Design review of a minibinder against an archaeal PIN domain-containing protein

The binder covered a largely helical surface of its target, an archaeal PIN domain-containing protein, where a hydrophobic patch lay among serines, charged side chains and exposed backbone. All structures and binding effects described here were computed predictions, not experimental findings.

Target sequence: MYLLDASAIINLIKNKKLEAFENASTTDLALYECLNAVWKEAFLLKRLKEETALKLAGSIAKIFSSIEAYSITGFEGEALNLALKEGITVYDAVYLYIAIRNGFTLVTDDEKLKDIASKYIKAMRSAEVP

Starting binder, 65 residues: MSEEEREEYREIFRRFRGASSGGSPVLSKARLRVIYVIIDNPDLPDEELYKKIKKTYDEALREFG

Predicted starting complex, target first:
Amino acid sequence: MYLLDASAIINLIKNKKLEAFENASTTDLALYECLNAVWKEAFLLKRLKEETALKLAGSIAKIFSSIEAYSITGFEGEALNLALKEGITVYDAVYLYIAIRNGFTLVTDDEKLKDIASKYIKAMRSAEVP
Amino acid sequence: MSEEEREEYREIFRRFRGASSGGSPVLSKARLRVIYVIIDNPDLPDEELYKKIKKTYDEALREFG
């Protein structure tokens, strides 16, 4: 079972590696991060027209709705403790904690998070998903 | 779309989410086909897209179930 962060979701869609979604999950945080990435492409980088960005966001939201999205509700202290222990953001610790707790393979294109996660569970880049 | 149609589509996606933890190969394969429909039809209005999703879901369940 894969746990996908926002970078992985975006890159899997972008490269049309959609088979990864057959047995995948994510976090509730990932939706916000995906939407923010689309916003950056449209508003900051001027790489997308507003209409195209809204259509892309709609597609991402539908795909997101088709897979389990885990929350750290009830485990906030555990997530924070992991963030403090490893010197990472709480945002990264949300993904790491959920992957550890459930025994999931973390899929991320953030090299620092991938390296830290490999101490606990299997971690890979989106390009490495079969 | 009617409220009945909306609830039907919510149920499809609810079943897909449950398949992630439950190991349902039929639903996991159907999900993948629906994801292709979503990605391949970025310009379809939502009402038309959801009709195509429902058709794809029903066909996948008949094929894989």
């Amino acid at each position: 079972m894969y746990l996908l962060d926002a970078s992985a979701i975006i890159n899997l869609i972008k490269n049309k590696k959609l088979e990864a979604f057959e047995n995948a999950s994510t976090t509730d945080l990932a939706l916000y991060e995906c939407l923010n990435a689309v916003w950056k492409e449209a508003f900051l980088l001027k790489r997308l027209k507003e209409e195209t960005a809204l259509k892309l966001a709609g597609s991402i939201a539908k795909i997101f709705s088709s897979i389990e999205a885990y929350s750290i509700t009830g485990f906030e202290g555990e997530a924070l403790n992991l963030a403090l222990k490893e010197g990472i953001t709480v945002y990264d610790a949300v993904y790491l904690y959920i992957a550890i707790r459930n025994g999931f393979t973390l899929v991320t294109d953030d090299e620092k998070l991938k390296d830290i996660a490999s101490k606990y569970i299997k971690a890979m880049r989106s390009a490495e998903v079969p | 779309m009617s409220e009945e149609e909306r609830e039907e589509y919510r149920e499809i996606f609810r079943r897909f989410r449950g398949a992630s933890s439950g190991g349902s190969p039929v639903l996991s394969k159907a999900r993948l086909r629906v994801i292709y429909v979503i990605i391949d039809n970025p310009d379809l209005p939502d009402e038309e897209l959801y009709k195509k999703i429902k058709k794809t879901y029903d066909e996948a369940l008949r094929e894989f179930g």

The binder's second helix laid Ile35, Ile38 and Ile39 across the patch formed by target Ile13, Leu18, Phe21 and Ile63. Its first helix ran past target Ser65 to Glu68, and its third met target Lys62. Each variant was made from the working design, the best one up to that point.

1. Taken together, asparagine in place of Ser20, arginine in place of Ser21 and methionine in place of Pro42 were predicted to tighten binding over the starting design. Asn20 kept a hydrogen bond to the backbone of target Ala24 and traded packing on target Glu68 for Met1. The long, positive Arg21 formed a salt bridge with Glu68, where serine had contributed little. Pro42 had only grazed target Lys55, whereas Met42 lay against Lys55, Leu56 and Ser59. Any of the three could have helped, and all were carried forward.

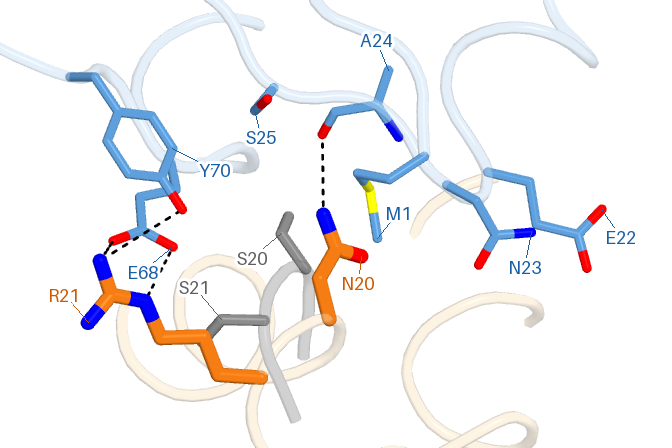
Asparagine and arginine in place of Ser20 and Ser21 near target Met1, Ala24 and Glu68, with old side chains gray, new ones orange and target residues blue. Only one of the repeated predictions is pictured each time, with dashes for its possible hydrogen bonds; some don't hold up in repeat predictions, and the text doesn't count them.

2. The predicted effect of methionine in place of Phe13 and proline in place of Leu32 was about neutral. Met13 still met target Ser65 and Ser66, and Pro32 still met Leu18, Glu19 and Glu22, which may explain the tolerance. Binder Asn20 shifted its hydrogen bonding from target Ala24 to Glu22 and Asn23. The working design stayed as it was.

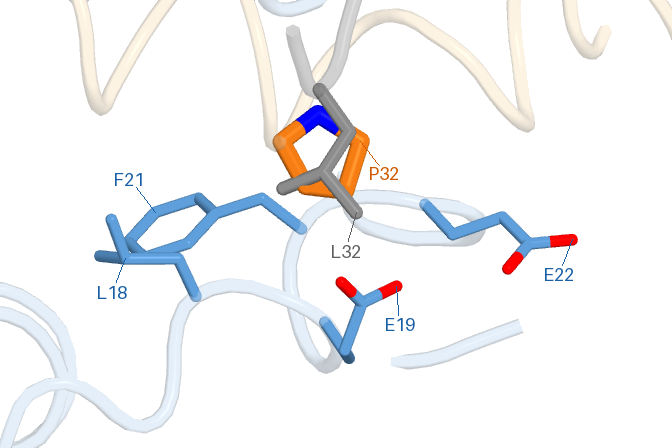
Proline in place of Leu32, near target Leu18, Glu19 and Glu22.

3. Introducing tyrosine in place of Arg21 and valine in place of Ser28 sharply decreased predicted affinity, and the binder could not be placed reliably. Tyrosine lacked the charge to pair with target Glu68, and valine put a branched, nonpolar group where serine had met target Glu22. Either could have been responsible.

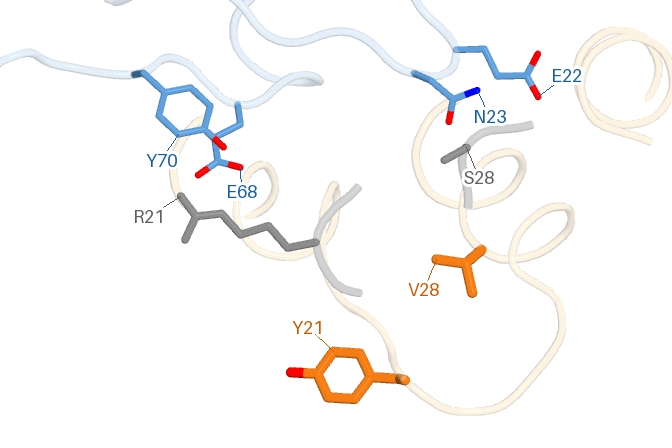
Tyrosine and valine in place of Arg21 and Ser28, overlaid on the earlier pose near target Glu22 and Glu68.

4. In comparison to the working design, the binder carrying serine in place of Asn20 and proline in place of Met42 showed a loss of predicted affinity. Ser20 still bonded to target Ala24 but gave up Met1, and Pro42 lost the packing along target Lys55, Leu56 and Ser59. Since Arg21 remained, at least one of the other two mutations from variant 1 seemed to matter.

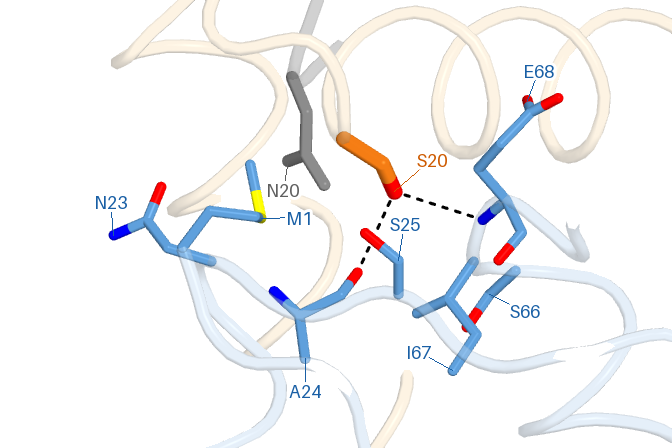
Serine in place of Asn20, near target Met1, Ala24 and Glu68.

5. In models of the complex, the variant with alanine in place of Phe13 and serine in place of Asn20 bound less favorably than the working design. The small Ala13 reached target Ser65 but no longer Ser66, and Ser20 only brushed target Met1 and Ala24. New contacts between binder Tyr9 and target Lys62 apparently did not compensate.

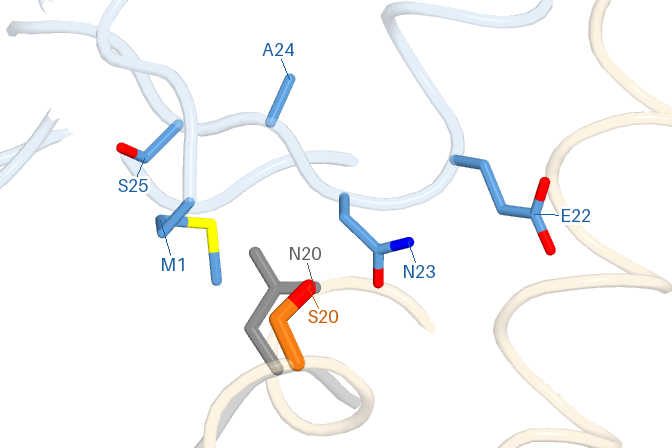
Serine in place of Asn20, near target Met1, Asn23 and Ala24.

6. Taken as a pair, methionine in place of Phe13 and alanine in place of Gly22 were expected to strengthen binding. The contacts did not explain this: Met13 met the same two target serines as phenylalanine, and position 22 made no lasting contact before or after. Alanine favors a helix more than glycine does and may have steadied the first one. Both mutations entered the working design.

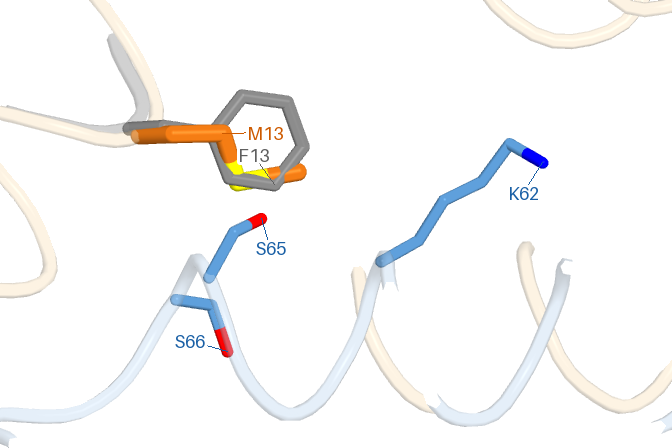
Methionine in place of Phe13, near target Lys62, Ser65 and Ser66.

7. The effect of leucine in place of Tyr9 and aspartate in place of Arg31 was a large reduction in predicted binding, with no dependable model of the complex. Tyr9 had hardly touched the target, but Arg31 had hydrogen-bonded to the backbone of target Glu22 and Ser66. Aspartate, short and negative, could not donate such bonds, making it the likelier cause.

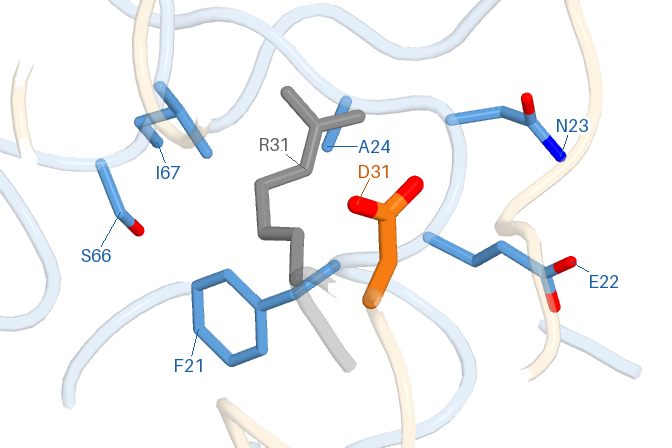
Aspartate in place of Arg31, overlaid on the earlier pose near target Glu22 and Ser66.

8. Introducing phenylalanine in place of Met13, serine in place of Arg21 and tyrosine in place of Lys29 greatly decreased computed affinity. Phe13 kept the contacts with target Ser65 and Ser66, and Tyr29 lost only a glancing touch on target Glu22. Ser21 gave up the salt bridge to target Glu68, while binder Arg31 lost its bond to Ser66 and its packing on Ile67. These arginine contacts plausibly mattered most, though no mutation was isolated.

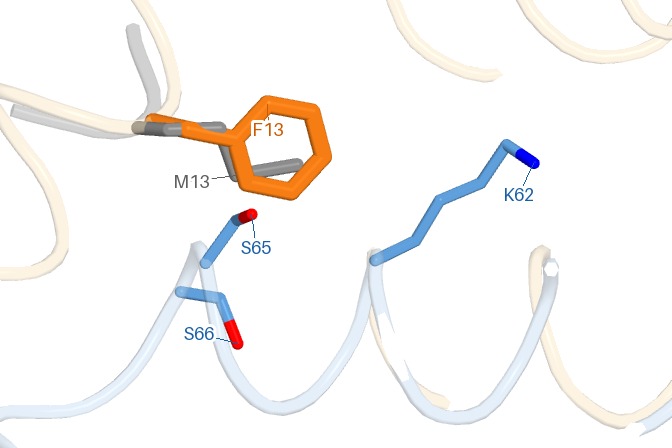
Phenylalanine in place of Met13, near target Lys62, Ser65 and Ser66.

9. Compared with the working design, the binder carrying tyrosine in place of Arg31 and glutamate in place of Tyr50 showed a steep loss of predicted affinity, and its placement became uncertain. A rigid ring probably could not reproduce arginine's bridge between two stretches of target backbone. Glutamate might have suited target Lys62 in charge, but it removed the ring that had rested there.

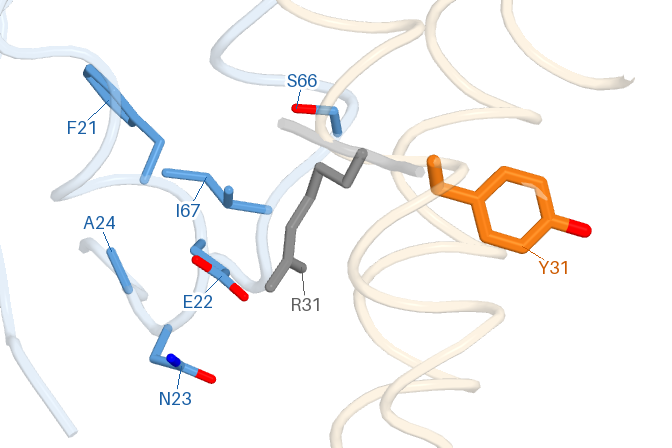
Tyrosine in place of Arg31, overlaid on the earlier pose near target Glu22, Ser66 and Ile67.

10. In the modelled complex, the variant with leucine in place of Phe16 and proline in place of Leu32 bound more favorably, and it became the working design. Leu16 kept contact with target Ser66, and Pro32 with Leu18, Glu19 and Glu22. Binder Asn20 exchanged its bond to target Ala24 for bonds to Glu22 and Asn23, binder Lys29 settled against Glu22, and binder Tyr36 let go of target Lys16 and Glu19. Pro32 and the same Asn20 shift had brought no gain in variant 2, so Leu16 or the combination may have made the difference.

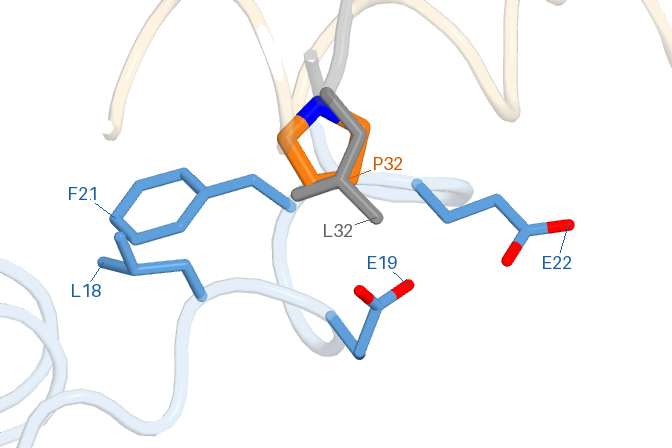
Proline in place of Leu32, beside target Leu18, Glu19, Phe21 and Glu22.

11. Taken together, threonine in place of Ile35, valine in place of Ile38 and glutamate in place of Asp43 were predicted to weaken binding severely, leaving no trustworthy bound structure. Ile35 had covered target Leu18, Phe21 and Ile63, and Ile38 had met Ser59, Lys62 and Ile63. Smaller side chains, one of them polar, probably covered this patch poorly. Glu43 kept the charge that had paired with target Lys55 but lengthened its reach.

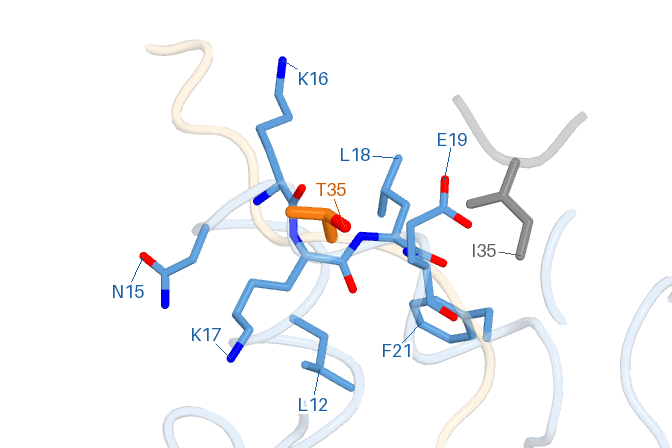
Threonine in place of Ile35, overlaid on the earlier pose near target Leu18 and Phe21.

12. The effect of tryptophan in place of Arg17 and tyrosine in place of Pro32, judged against the working design, was a large drop in computed binding. Arg17 had lain along target Ser65, Ser66 and Ile67, bonding to the backbone, while Pro32 had sat against Leu18, Glu19 and Glu22. Bulky rings may have fitted poorly at either site, though the complex was too uncertain to show it.

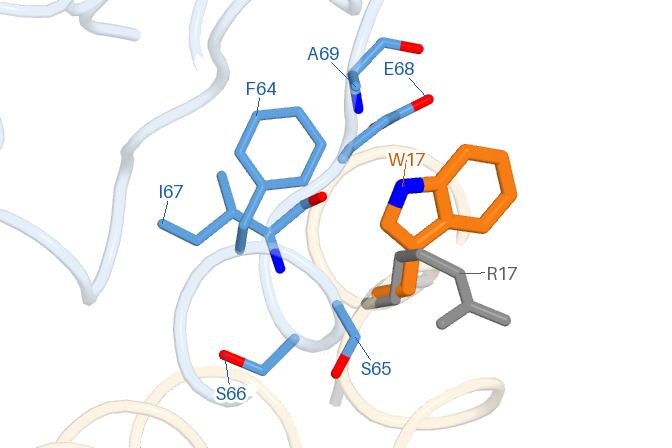
Tryptophan in place of Arg17, near target Ser65, Ser66 and Ile67.

13. Introducing lysine in place of Arg31 and serine in place of Leu49 decreased predicted affinity. Lys31 touched target Glu22 but made none of arginine's hydrogen bonds to the backbone of Phe21, Glu22 and Ser66, suggesting that the branched guanidinium group mattered beyond its charge. Ser49 also largely withdrew from target Lys62, which binder Tyr50 now met, so the cost may have been shared.

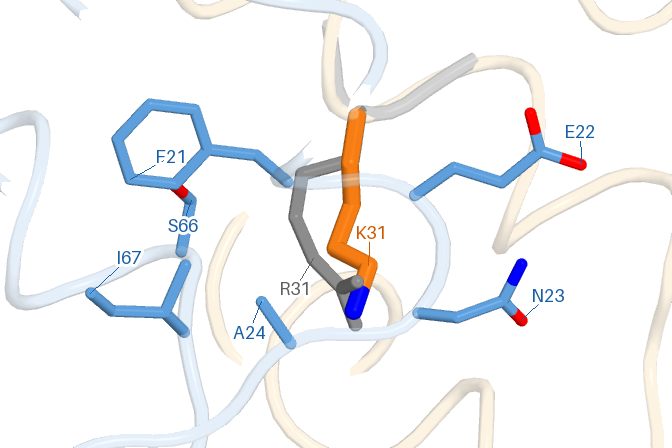
Lysine in place of Arg31, near target Phe21, Glu22 and Ser66.

14. Relative to the working design, the binder carrying asparagine in place of Leu16 and tyrosine in place of Arg17 showed a heavy loss of modelled affinity and no clear binding position. Asparagine put a polar group where leucine had rested on target Ser66. Tyrosine probably could not match arginine's flexible reach to the backbone of target Ser65.

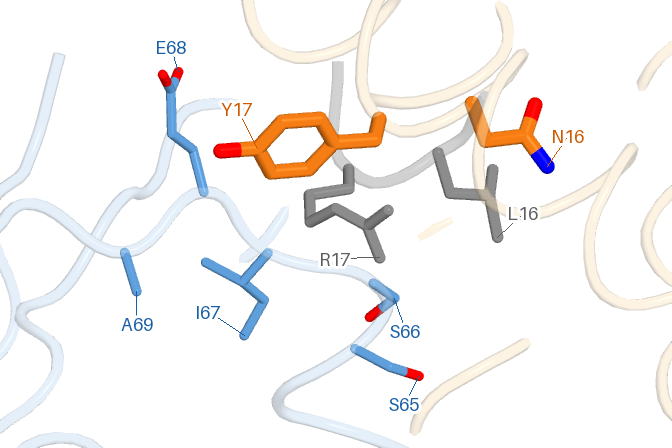
Asparagine and tyrosine in place of Leu16 and Arg17, overlaid on the earlier pose near target Ser65 and Ser66.

15. When modelled with the target, the variant with valine in place of Arg17 and methionine in place of Ile38 bound far less favorably, in no well-defined arrangement. Valine's short side chain offered no hydrogen bond to target Ser65. Methionine stayed hydrophobic but lacked the branched shape that had fitted against target Ser59, Lys62 and Ile63. The two effects could not be separated.

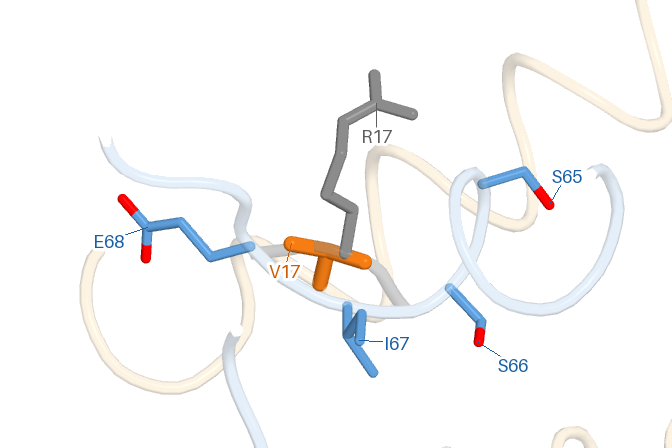
Valine in place of Arg17, near target Ser65, Ser66 and Ile67.

16. Taken as a pair, proline in place of Arg21 and proline in place of Asp43 were expected to loosen binding greatly, and no reliable complex emerged. The mutations removed the charges that had paired with target Glu68 and Lys55. Proline, which lacks a backbone amide hydrogen, may also have distorted the first helix.

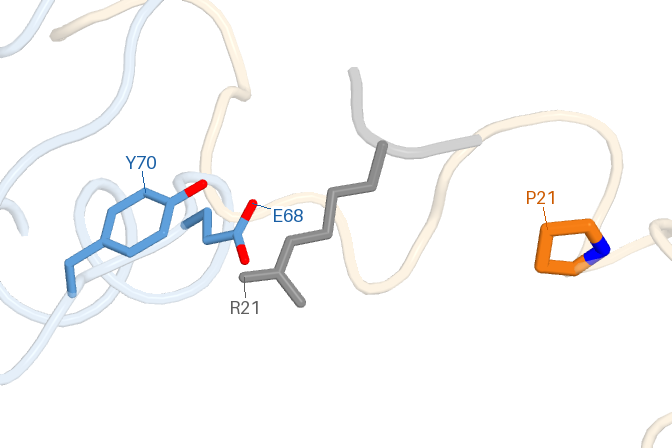
Proline in place of Arg21, overlaid on the earlier pose near target Glu68 and Tyr70.

17. The effect of isoleucine in place of Arg31 and aspartate in place of Met42 was a reduction in predicted binding. Ile31 kept contact with target Phe21 but lost the bonds to the target backbone, and the short, charged Asp42 only skimmed the surface where methionine had covered target Lys55 and Leu56. Binder Arg17 and Asn20 also lost hydrogen bonds to target Ser66 and Asn23, respectively, suggesting a wider loosening.

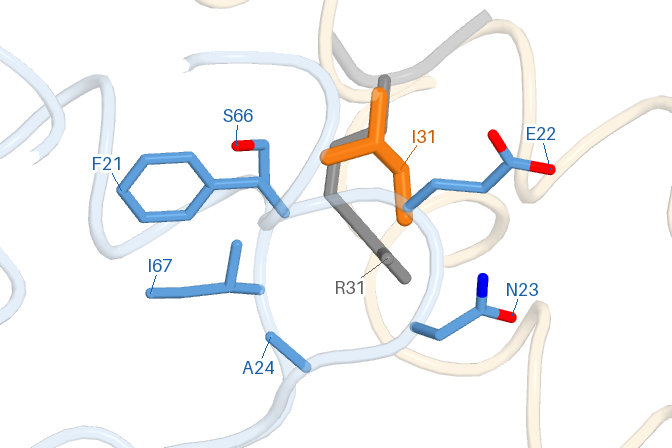
Isoleucine in place of Arg31, near target Phe21, Glu22 and Ser66.

The best design overall was variant 10, which differed from the start by Met13, Leu16, Asn20, Arg21, Ala22, Pro32 and Met42. It was predicted to bind far better than the starting design, with a confidently modelled interface.

Final binder: MSEEEREEYREIMRRLRGANRAGSPVLSKARPRVIYVIIDNMDLPDEELYKKIKKTYDEALREFG

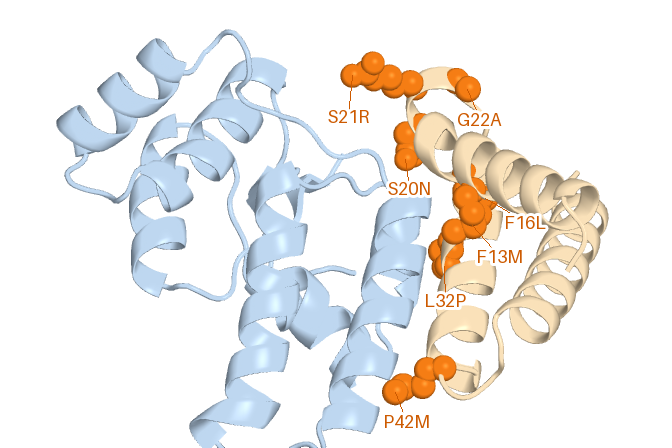
The final complex, with the target pale blue, the binder pale orange and side chains that differ from the start as orange spheres.

The predictions favored a hydrophobic center bordered by long polar side chains. Binder Ile35, Ile38 and Ile39 covered the patch around target Leu18 and Ile63, although Ile39 was never varied. Arginines at binder positions 17 and 31 bonded to exposed target backbone, and one at 21 paired with target Glu68. Every variant that replaced one of these arginines fared worse, even with lysine at 31, though each carried other mutations too.

At the edges, the models favored binder Asn20 beside target Met1 and Asn23, and Met42 against target Lys55 and Leu56, with binder Asp43 and Asp46 facing target Lys55 and Lys62. Met13, Leu16, Ala22 and Pro32 were favored in combination, for reasons the contacts left unclear. The predictions argued against replacing the three arginines, making the central isoleucines smaller or more polar, and shortening the side chains at binder positions 20 and 42.